Student: The target is a glutaredoxin domain-containing protein from Actinomycetes: MVAPRMRTVPVAIYGHRWCGITQLIRRALDRAGIGYDYVDLDEHPSVYSRLEALTSGRLRTPVVHIDGEWLMEPSLRQVQAVLARHGVRL

The starting nanobody, numbered sequentially along its chain, is: EVQLQASGGGLVQAGGSLRLSCAASRSLRSFFLMGWYRQAPGKQRELVASIAIGDIIKYPDSVKGRFAISRDNAENTVYLQMNSLKPEDTAVYYCNTVDAGLEDFWGQGTQVTVSS

In silico complex, binder last:
């Protein structure tokens, strides 16, 4: 079995299909061939409730995790900067 | 696996101050939330302070204005500054983190005893 080889870091995105920022980040990662997990908060209400509780009801989406670093409602530029620190170009 | 080491507890007179420290085995940037809880005998564990991503800080009314949570990313340490301590603050204090898997990790407790 040959698995695809990606020279990338773990990325997870927690967001909504209707969120422009969420989809902008996803499209940028897709174009760059960078793998990520997408968690649709409308399809995962227990995760959504957990994030709301952890942020005291002040959750702003998307929430992005990149190789051990959390971002809340980042710009694409912020995502690019974090990825670059981990050796990944967007 | 996250390892958390809480320290700084002790015996203090009412009105006094203590600073608790929680050293983490990983970068603090890796945590969604870092927090302090306390539990007195016969009572439920309760939140005392938390700091989540986006610098979202929460205090219950019982400690608001007296306690302050802070962090030092260079030292991977979270602090709880406790001022104007009251006998009712007597408890075992625990630090906690929530990581990338949204799972809780707990440190061992440190006893705080406030005498009248």
């Amino acid at each position: 079995m040959v698995a695809p080889r990606m020279r990338t870091v773990p990325v997870a995105i927690y967001g909504h299909r209707w969120c422009g920022i969420t989809q902008l980040i996803r499209r940028a990662l897709d174009r760059a061939g960078i793998g990520y997990d997408y968690v649709d908060l409308d399809e995962h209400p227990s995760v959504y409730s957990r994030l709301e509780a952890l942020t005291s009801g002040r959750l702003r989406t998307p929430v992005v995790h990149i190789d051990g670093e959390w971002l809340m409602e980042p710009s694409l530029r912020q995502v690019q900067a974090v990825l670059a620190r981990h050796g990944v170009r967007l | 696996e996250v390892q958390l080491q809480a320290s700084g507890g002790g015996l203090v007179q009412a009105g006094g101050s203590l600073r608790l420290s929680c050293a983490a085995s990983r970068s603090l940037r890796s945590f969604f939330l870092m927090g302090w809880y306390r539990q007195a005998p016969g009572k439920q564990r309760e939140l005392v302070a938390s700091i989540a991503i986006g610098d979202i800080i929460k205090y219950p009314d019982s400690v608001k204005g007296r306690f302050a949570i802070s962090r030092d990313n260079a030292e991977n340490t979270v602090y709880l500054q406790m001022n104007s301590l009251k006998p009712e603050d007597t408890a075992v204090y625990y630090c906690n983190t929530v990581d990338a898997g949204l799972e809780d990790f707990w440190g061992q407790g440190t006893q705080v005893t406030v005498s009248s």

Tutor: All structures and binding effects here are computed, so however plausible they seem, none is a measurement.

Student: What does F32L/A52G do to the nanobody?

Tutor: It ranks far lower, with no reliable binding mode. In the starting design, our template, F32 of CDR1 lies against the target's L51, L54, T55 and W70, while A52 of CDR2 only grazes target L54. Shrinking both may loosen a hydrophobic fit.

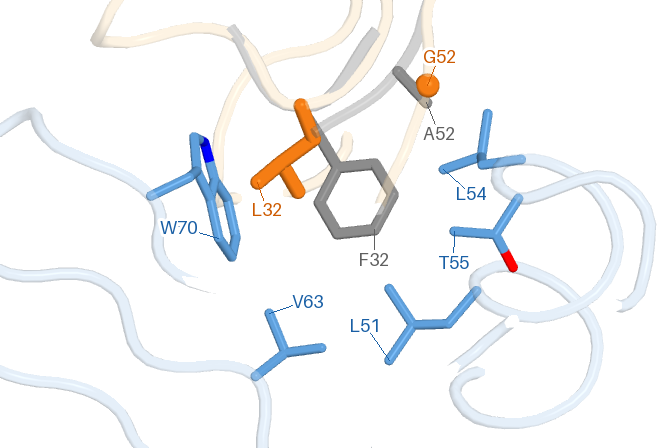
F32L/A52G overlaid on the template's pose near target L51, L54 and W70, with old side chains gray, new ones orange and target residues blue. In every panel, a dashed line is a polar contact in that particular model; the description keeps to bonds found in a majority of the models.

Student: And F32L alone?

Tutor: Computed binding goes down, though less steeply, which suggests A52G adds harm in the pair. Leucine still reaches target L51, L54 and W70 but misses T55, and the binder's L102 loses its backbone hydrogen bond to target R50. The larger ring probably fills this patch better.

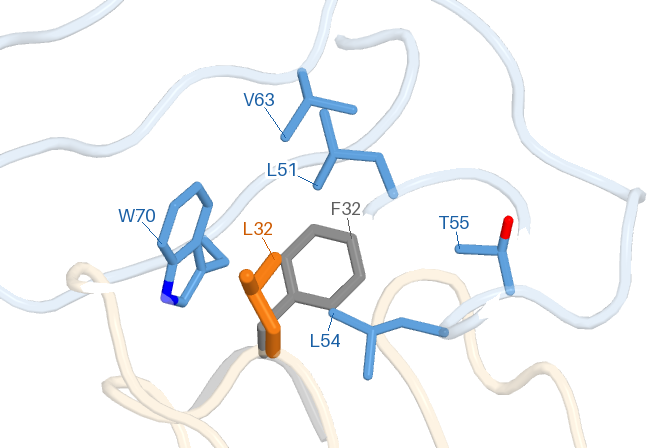
F32L beside target L51, L54, T55 and W70.

Student: What about L102I, in CDR3?

Tutor: It ranks lower. Besides making that hydrogen bond, L102 rests against target R50, L51 and W70. Isoleucine only brushes R50, and the salt bridge from binder D104 to R50 disappears. Branching nearer the backbone seems to fit poorly despite the similar hydrophobicity.

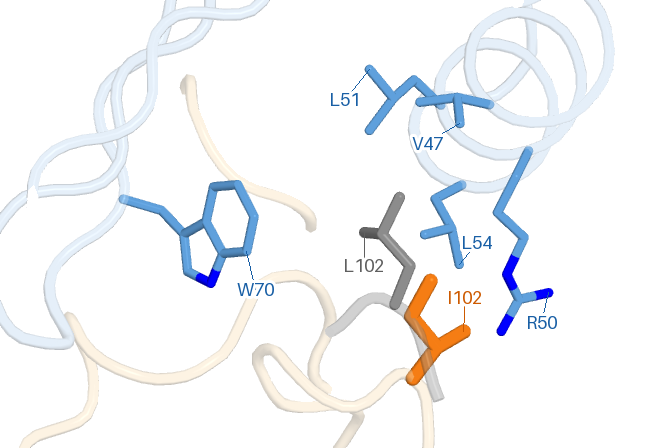
L102I near target R50, L51 and W70.

Student: How does D99E/L102P fare?

Tutor: This pair is predicted to weaken binding. Binder position 99 is marginal with either acid, while proline gives up leucine's contacts. The binder's G101 picks up a backbone hydrogen bond to target R50, but its L33 and V98 leave target L54. Losing leucine is a likely cause, though not isolated here.

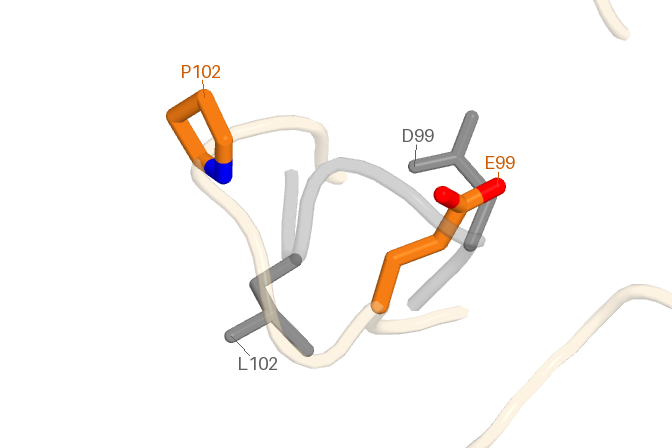
D99E/L102P with the old binder overlaid on the new pose, and no target residue close enough to draw.

Student: What happens with F32R/L102A?

Tutor: Computed binding drops sharply, and no convincing pose emerges. Both original residues touch target L51 and W70. Putting a charge on that nonpolar surface while trimming the leucine plausibly dismantles the core.

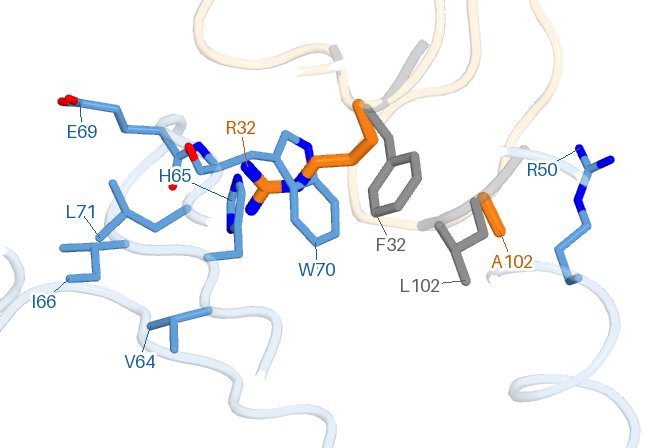
F32R/L102A overlaid on the template's pose near target R50, H65 and W70.

Student: And K58N/G101N?

Tutor: It ranks higher and becomes the template. In CDR2, K58 hardly meets target S56, whereas the shorter asparagine sits against it and forms a hydrogen bond. Binder position 101 makes no lasting contact either way. The new bond may help, but either substitution could be responsible.

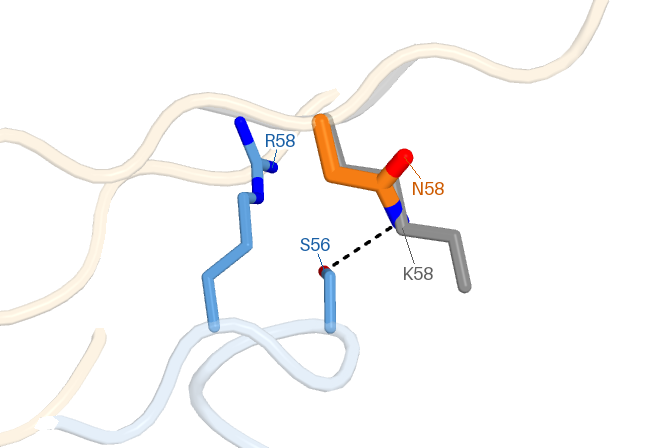
K58N beside target S56 and R58.

Student: What does G54L/I57V do in CDR2?

Tutor: It is predicted to weaken binding greatly. Leucine gains real contact with target M72, but valine lacks I57's backbone hydrogen bond to target R58, and binder S30 loses its hydrogen bond to target W70. Replacing glycine may strain the loop, though the two effects cannot be separated.

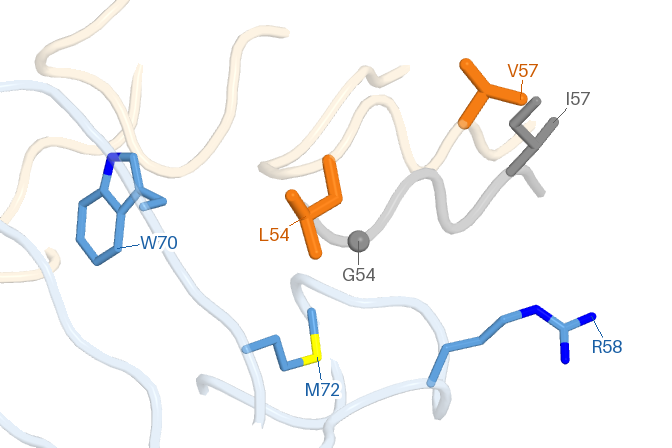
G54L/I57V near target R58, W70 and M72.

Student: How about A52L/D104E?

Tutor: The mutant ranks far lower and has no dependable pose. Leucine may crowd the space by target L54, and glutamate, though still negative, may be too long for D104's salt bridge with target R50.

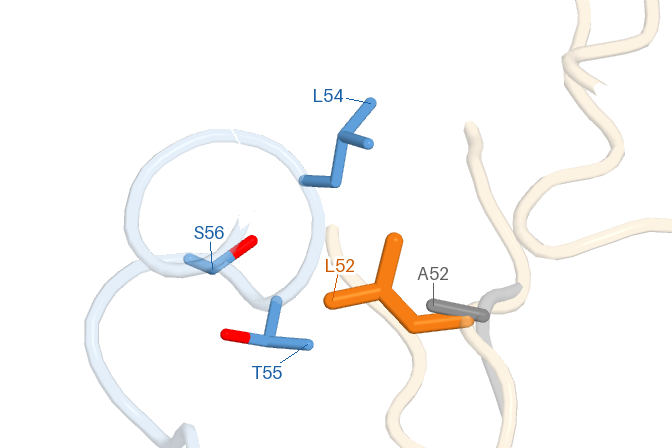
A52L overlaid on the template's pose near target L54, T55 and S56.

Student: And R29S/G54N?

Tutor: Computed binding falls a long way, leaving the placement uncertain. In the template, R29 only skims target G68, E69 and W70, and G54 skims target M72, so contacts explain little. Both mutants replacing the binder's G54 fare badly, hinting that the loop needs glycine's flexibility.

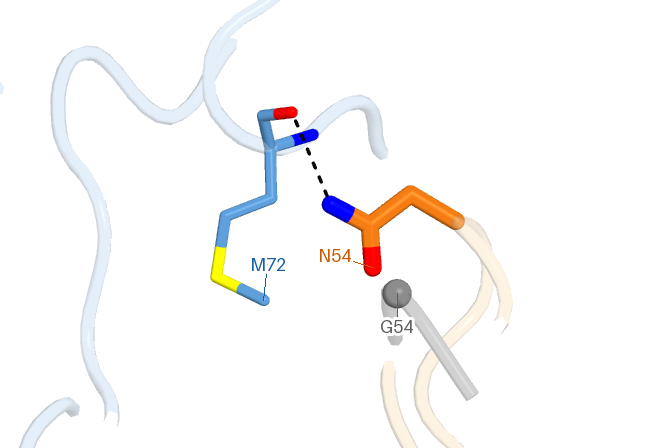
G54N near target M72.

Student: What comes of F32N/D104N?

Tutor: It ranks much lower, and the nanobody shifts. N32 leaves the target's leucines for E69 and W70, hydrogen bonding to the latter's backbone, while neutral N104 cannot keep the salt bridge to target R50. Binder R26 gains a salt bridge with target D67, but binder R29 approaches the like-charged target R85. The new polar contacts apparently cannot replace the old ones.

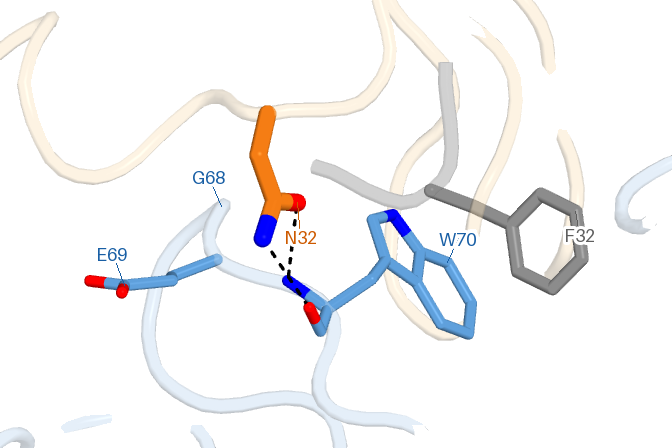
F32N near target G68, E69 and W70, with the old binder overlaid on the new pose.

Student: What about S30V, in CDR1?

Tutor: Computed binding goes down. Serine nestles against target G68, with a hydrogen bond between their backbones. Valine loses both contacts and keeps only the bond to target W70, so it may be too bulky for this close approach.

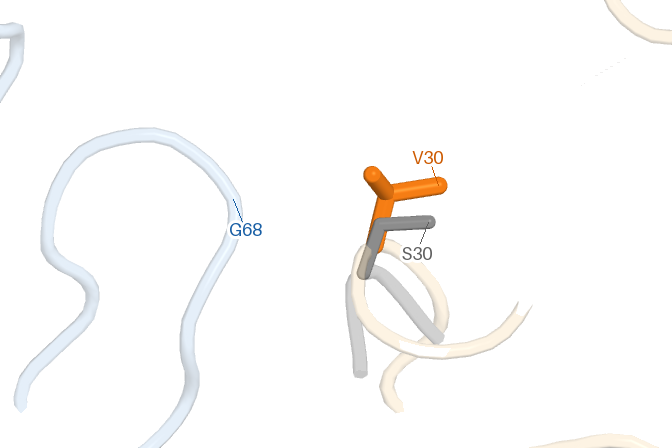
S30V beside target G68.

Student: And N58Y/A100R?

Tutor: The ranking is essentially unchanged, so the template stays. Tyrosine touches target S56 without the hydrogen bond. In CDR3, arginine keeps A100's contact with target H65 and adds W70, while binder S30 lets go of target G68. Gains and losses may cancel.

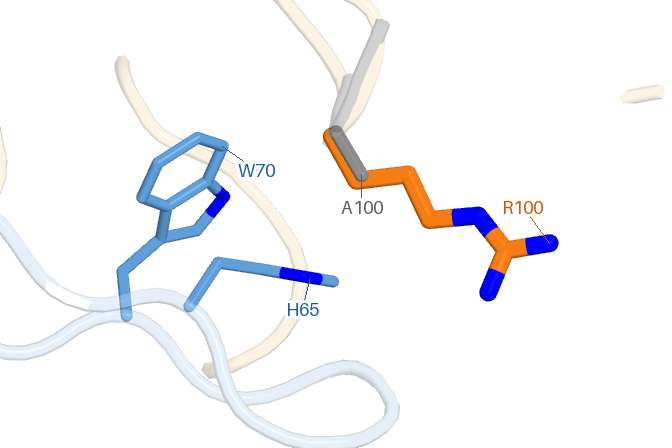
A100R beside target H65 and W70.

Student: What does R29Q do?

Tutor: It is predicted to strengthen binding, and it joins the template. Glutamine grazes target G68, E69 and W70 just as arginine does, so contacts do not explain the gain. Removing a positive charge near target R85 might help, but that is conjecture.

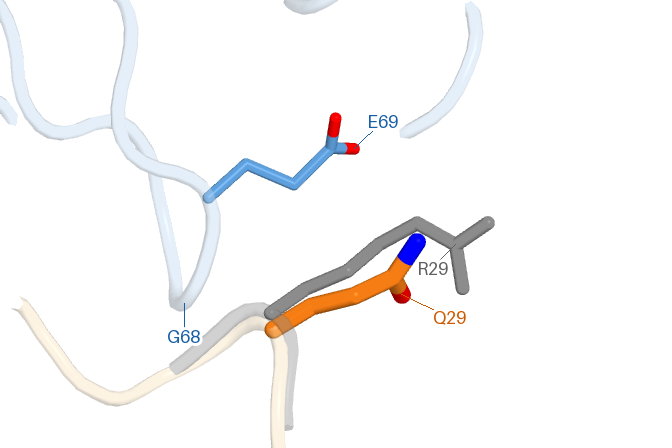
R29Q near target G68 and E69.

Student: How does N58K/N101P fare?

Tutor: Computed binding goes up, making this the new template. Restoring lysine sacrifices the hydrogen bond to target S56, so that bond is dispensable. Proline only brushes target Y14, but its neighbor A100 gains contact with target W70, while binder I53 and I56 lose target V63 and M72, respectively. Proline may stiffen CDR3 in a useful shape, although it is not tested alone.

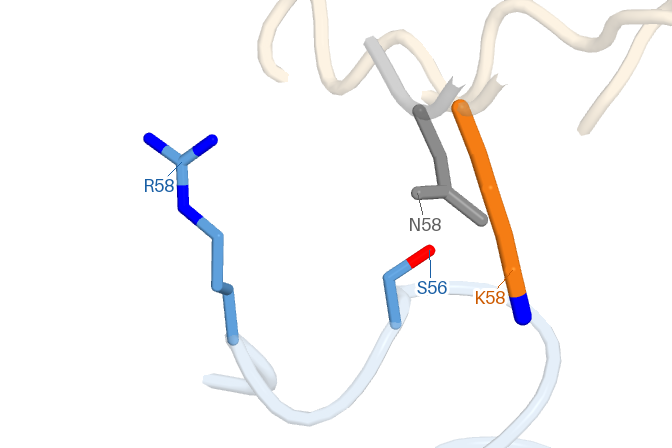
N58K near target S56 and R58.

Student: And V98N, in CDR3?

Tutor: It ranks far lower. Valine leans on target L54, which asparagine scarcely reaches, and binder A100 loses target H65 and W70. A polar amide probably suits this hydrophobic spot poorly and unsettles the loop.

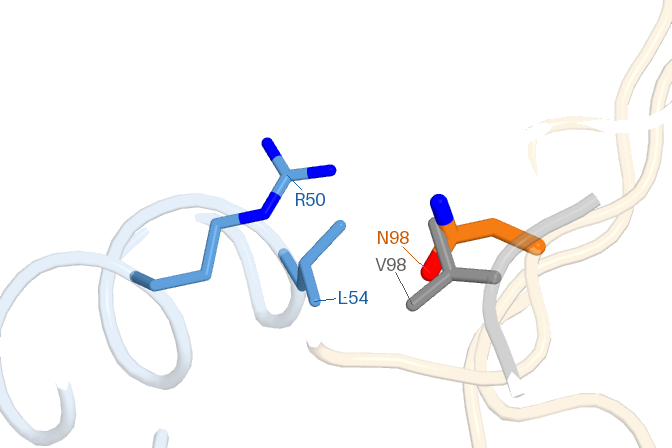
V98N near target R50 and L54.

Student: What about V98P/L102I?

Tutor: A large weakening is predicted, with no trustworthy pose. These positions normally cover target L51, L54 and W70. L102I is unfavorable alone in the starting design, and proline may further distort the CDR3 backbone.

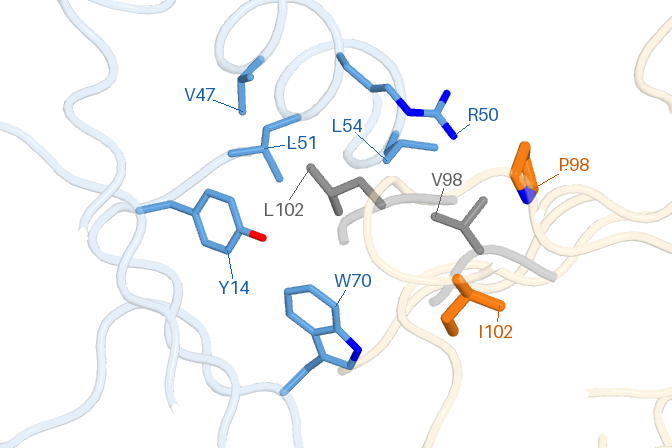
V98P/L102I overlaid on the template's pose near target R50, L51, L54 and W70.

Student: What does I53P do?

Tutor: Computed binding plunges, and the complex has no well-defined arrangement. I53 in CDR2 lies against target W70 and M72. Proline likely loses that nonpolar reach and constrains the loop.

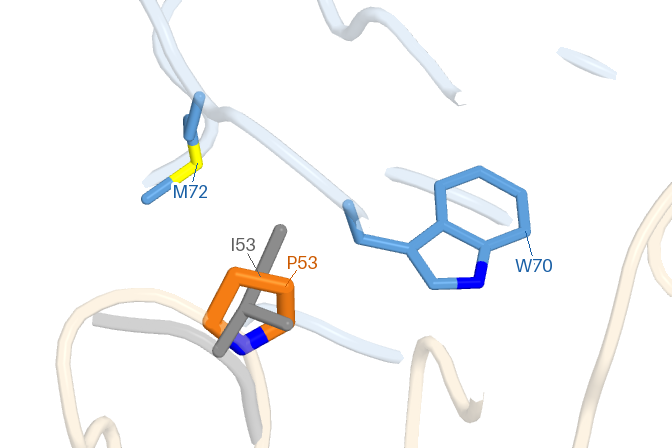
I53P near target W70 and M72.

Student: And Q29R/M34A?

Tutor: This mutant ranks lower. Binder position 29 stays peripheral, and neither methionine nor alanine at 34 holds on to the target. Undoing the favorable R29Q fits the decline, though M34A might also disturb the nanobody's own packing.

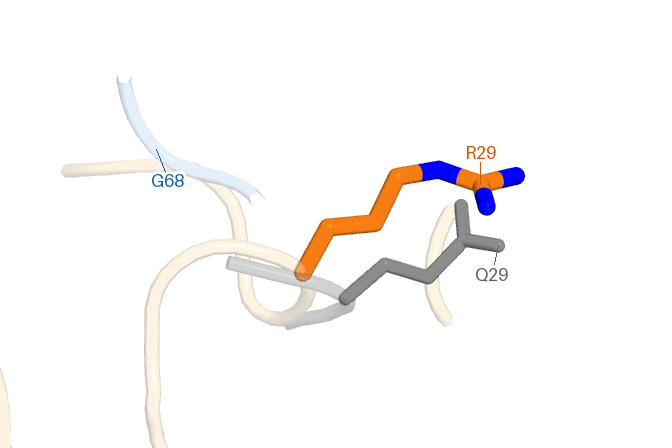
Q29R near target G68.

Student: How about I56N, in CDR2?

Tutor: It is predicted to weaken binding. Isoleucine contacts target T55 and R58. Asparagine keeps R58 and adds a hydrogen bond to it, but loses T55. The bond apparently does not make up for the lost nonpolar surface.

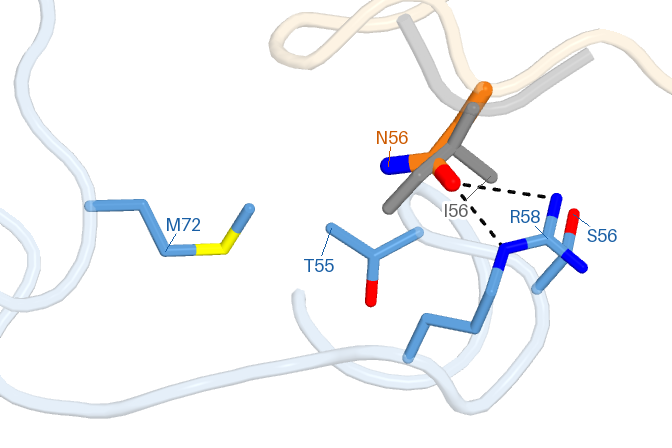
I56N near target T55 and R58.

Student: Which design is best overall?

Tutor: The template carrying N58K/N101P, which ranks far higher than the start and has a confidently predicted interface. Because position 58 returns to lysine, its net change is just R29Q/G101P: EVQLQASGGGLVQAGGSLRLSCAASRSLQSFFLMGWYRQAPGKQRELVASIAIGDIIKYPDSVKGRFAISRDNAENTVYLQMNSLKPEDTAVYYCNTVDAPLEDFWGQGTQVTVSS

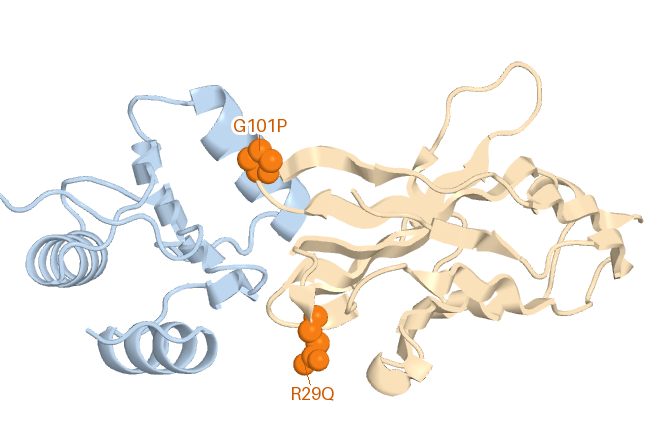
The final complex, with the target pale blue, the binder pale orange and side chains that differ from the start as orange spheres.

Student: So what does this target want from a binder?

Tutor: The predictions favor hydrophobic coverage of the target's L51, L54 and W70. On the binder, that means an aromatic F32, leucine rather than isoleucine at 102, and nonpolar L33 and V98. I53 and I56 extend the coverage to target M72 and T55, and A100 meets target H65 and W70. Around this core, they favor a small S30 against target G68 and an acidic D104 paired with target R50.

The gains come at the edges, with neutral glutamine at binder position 29 and, less certainly, proline at 101, while 58 seems tolerant. The predictions argue against polar replacements at binder positions 32, 56 and 98, and against proline at 53. From paired substitutions only, they also discourage proline at 98 or 102 and changes to A52 or G54.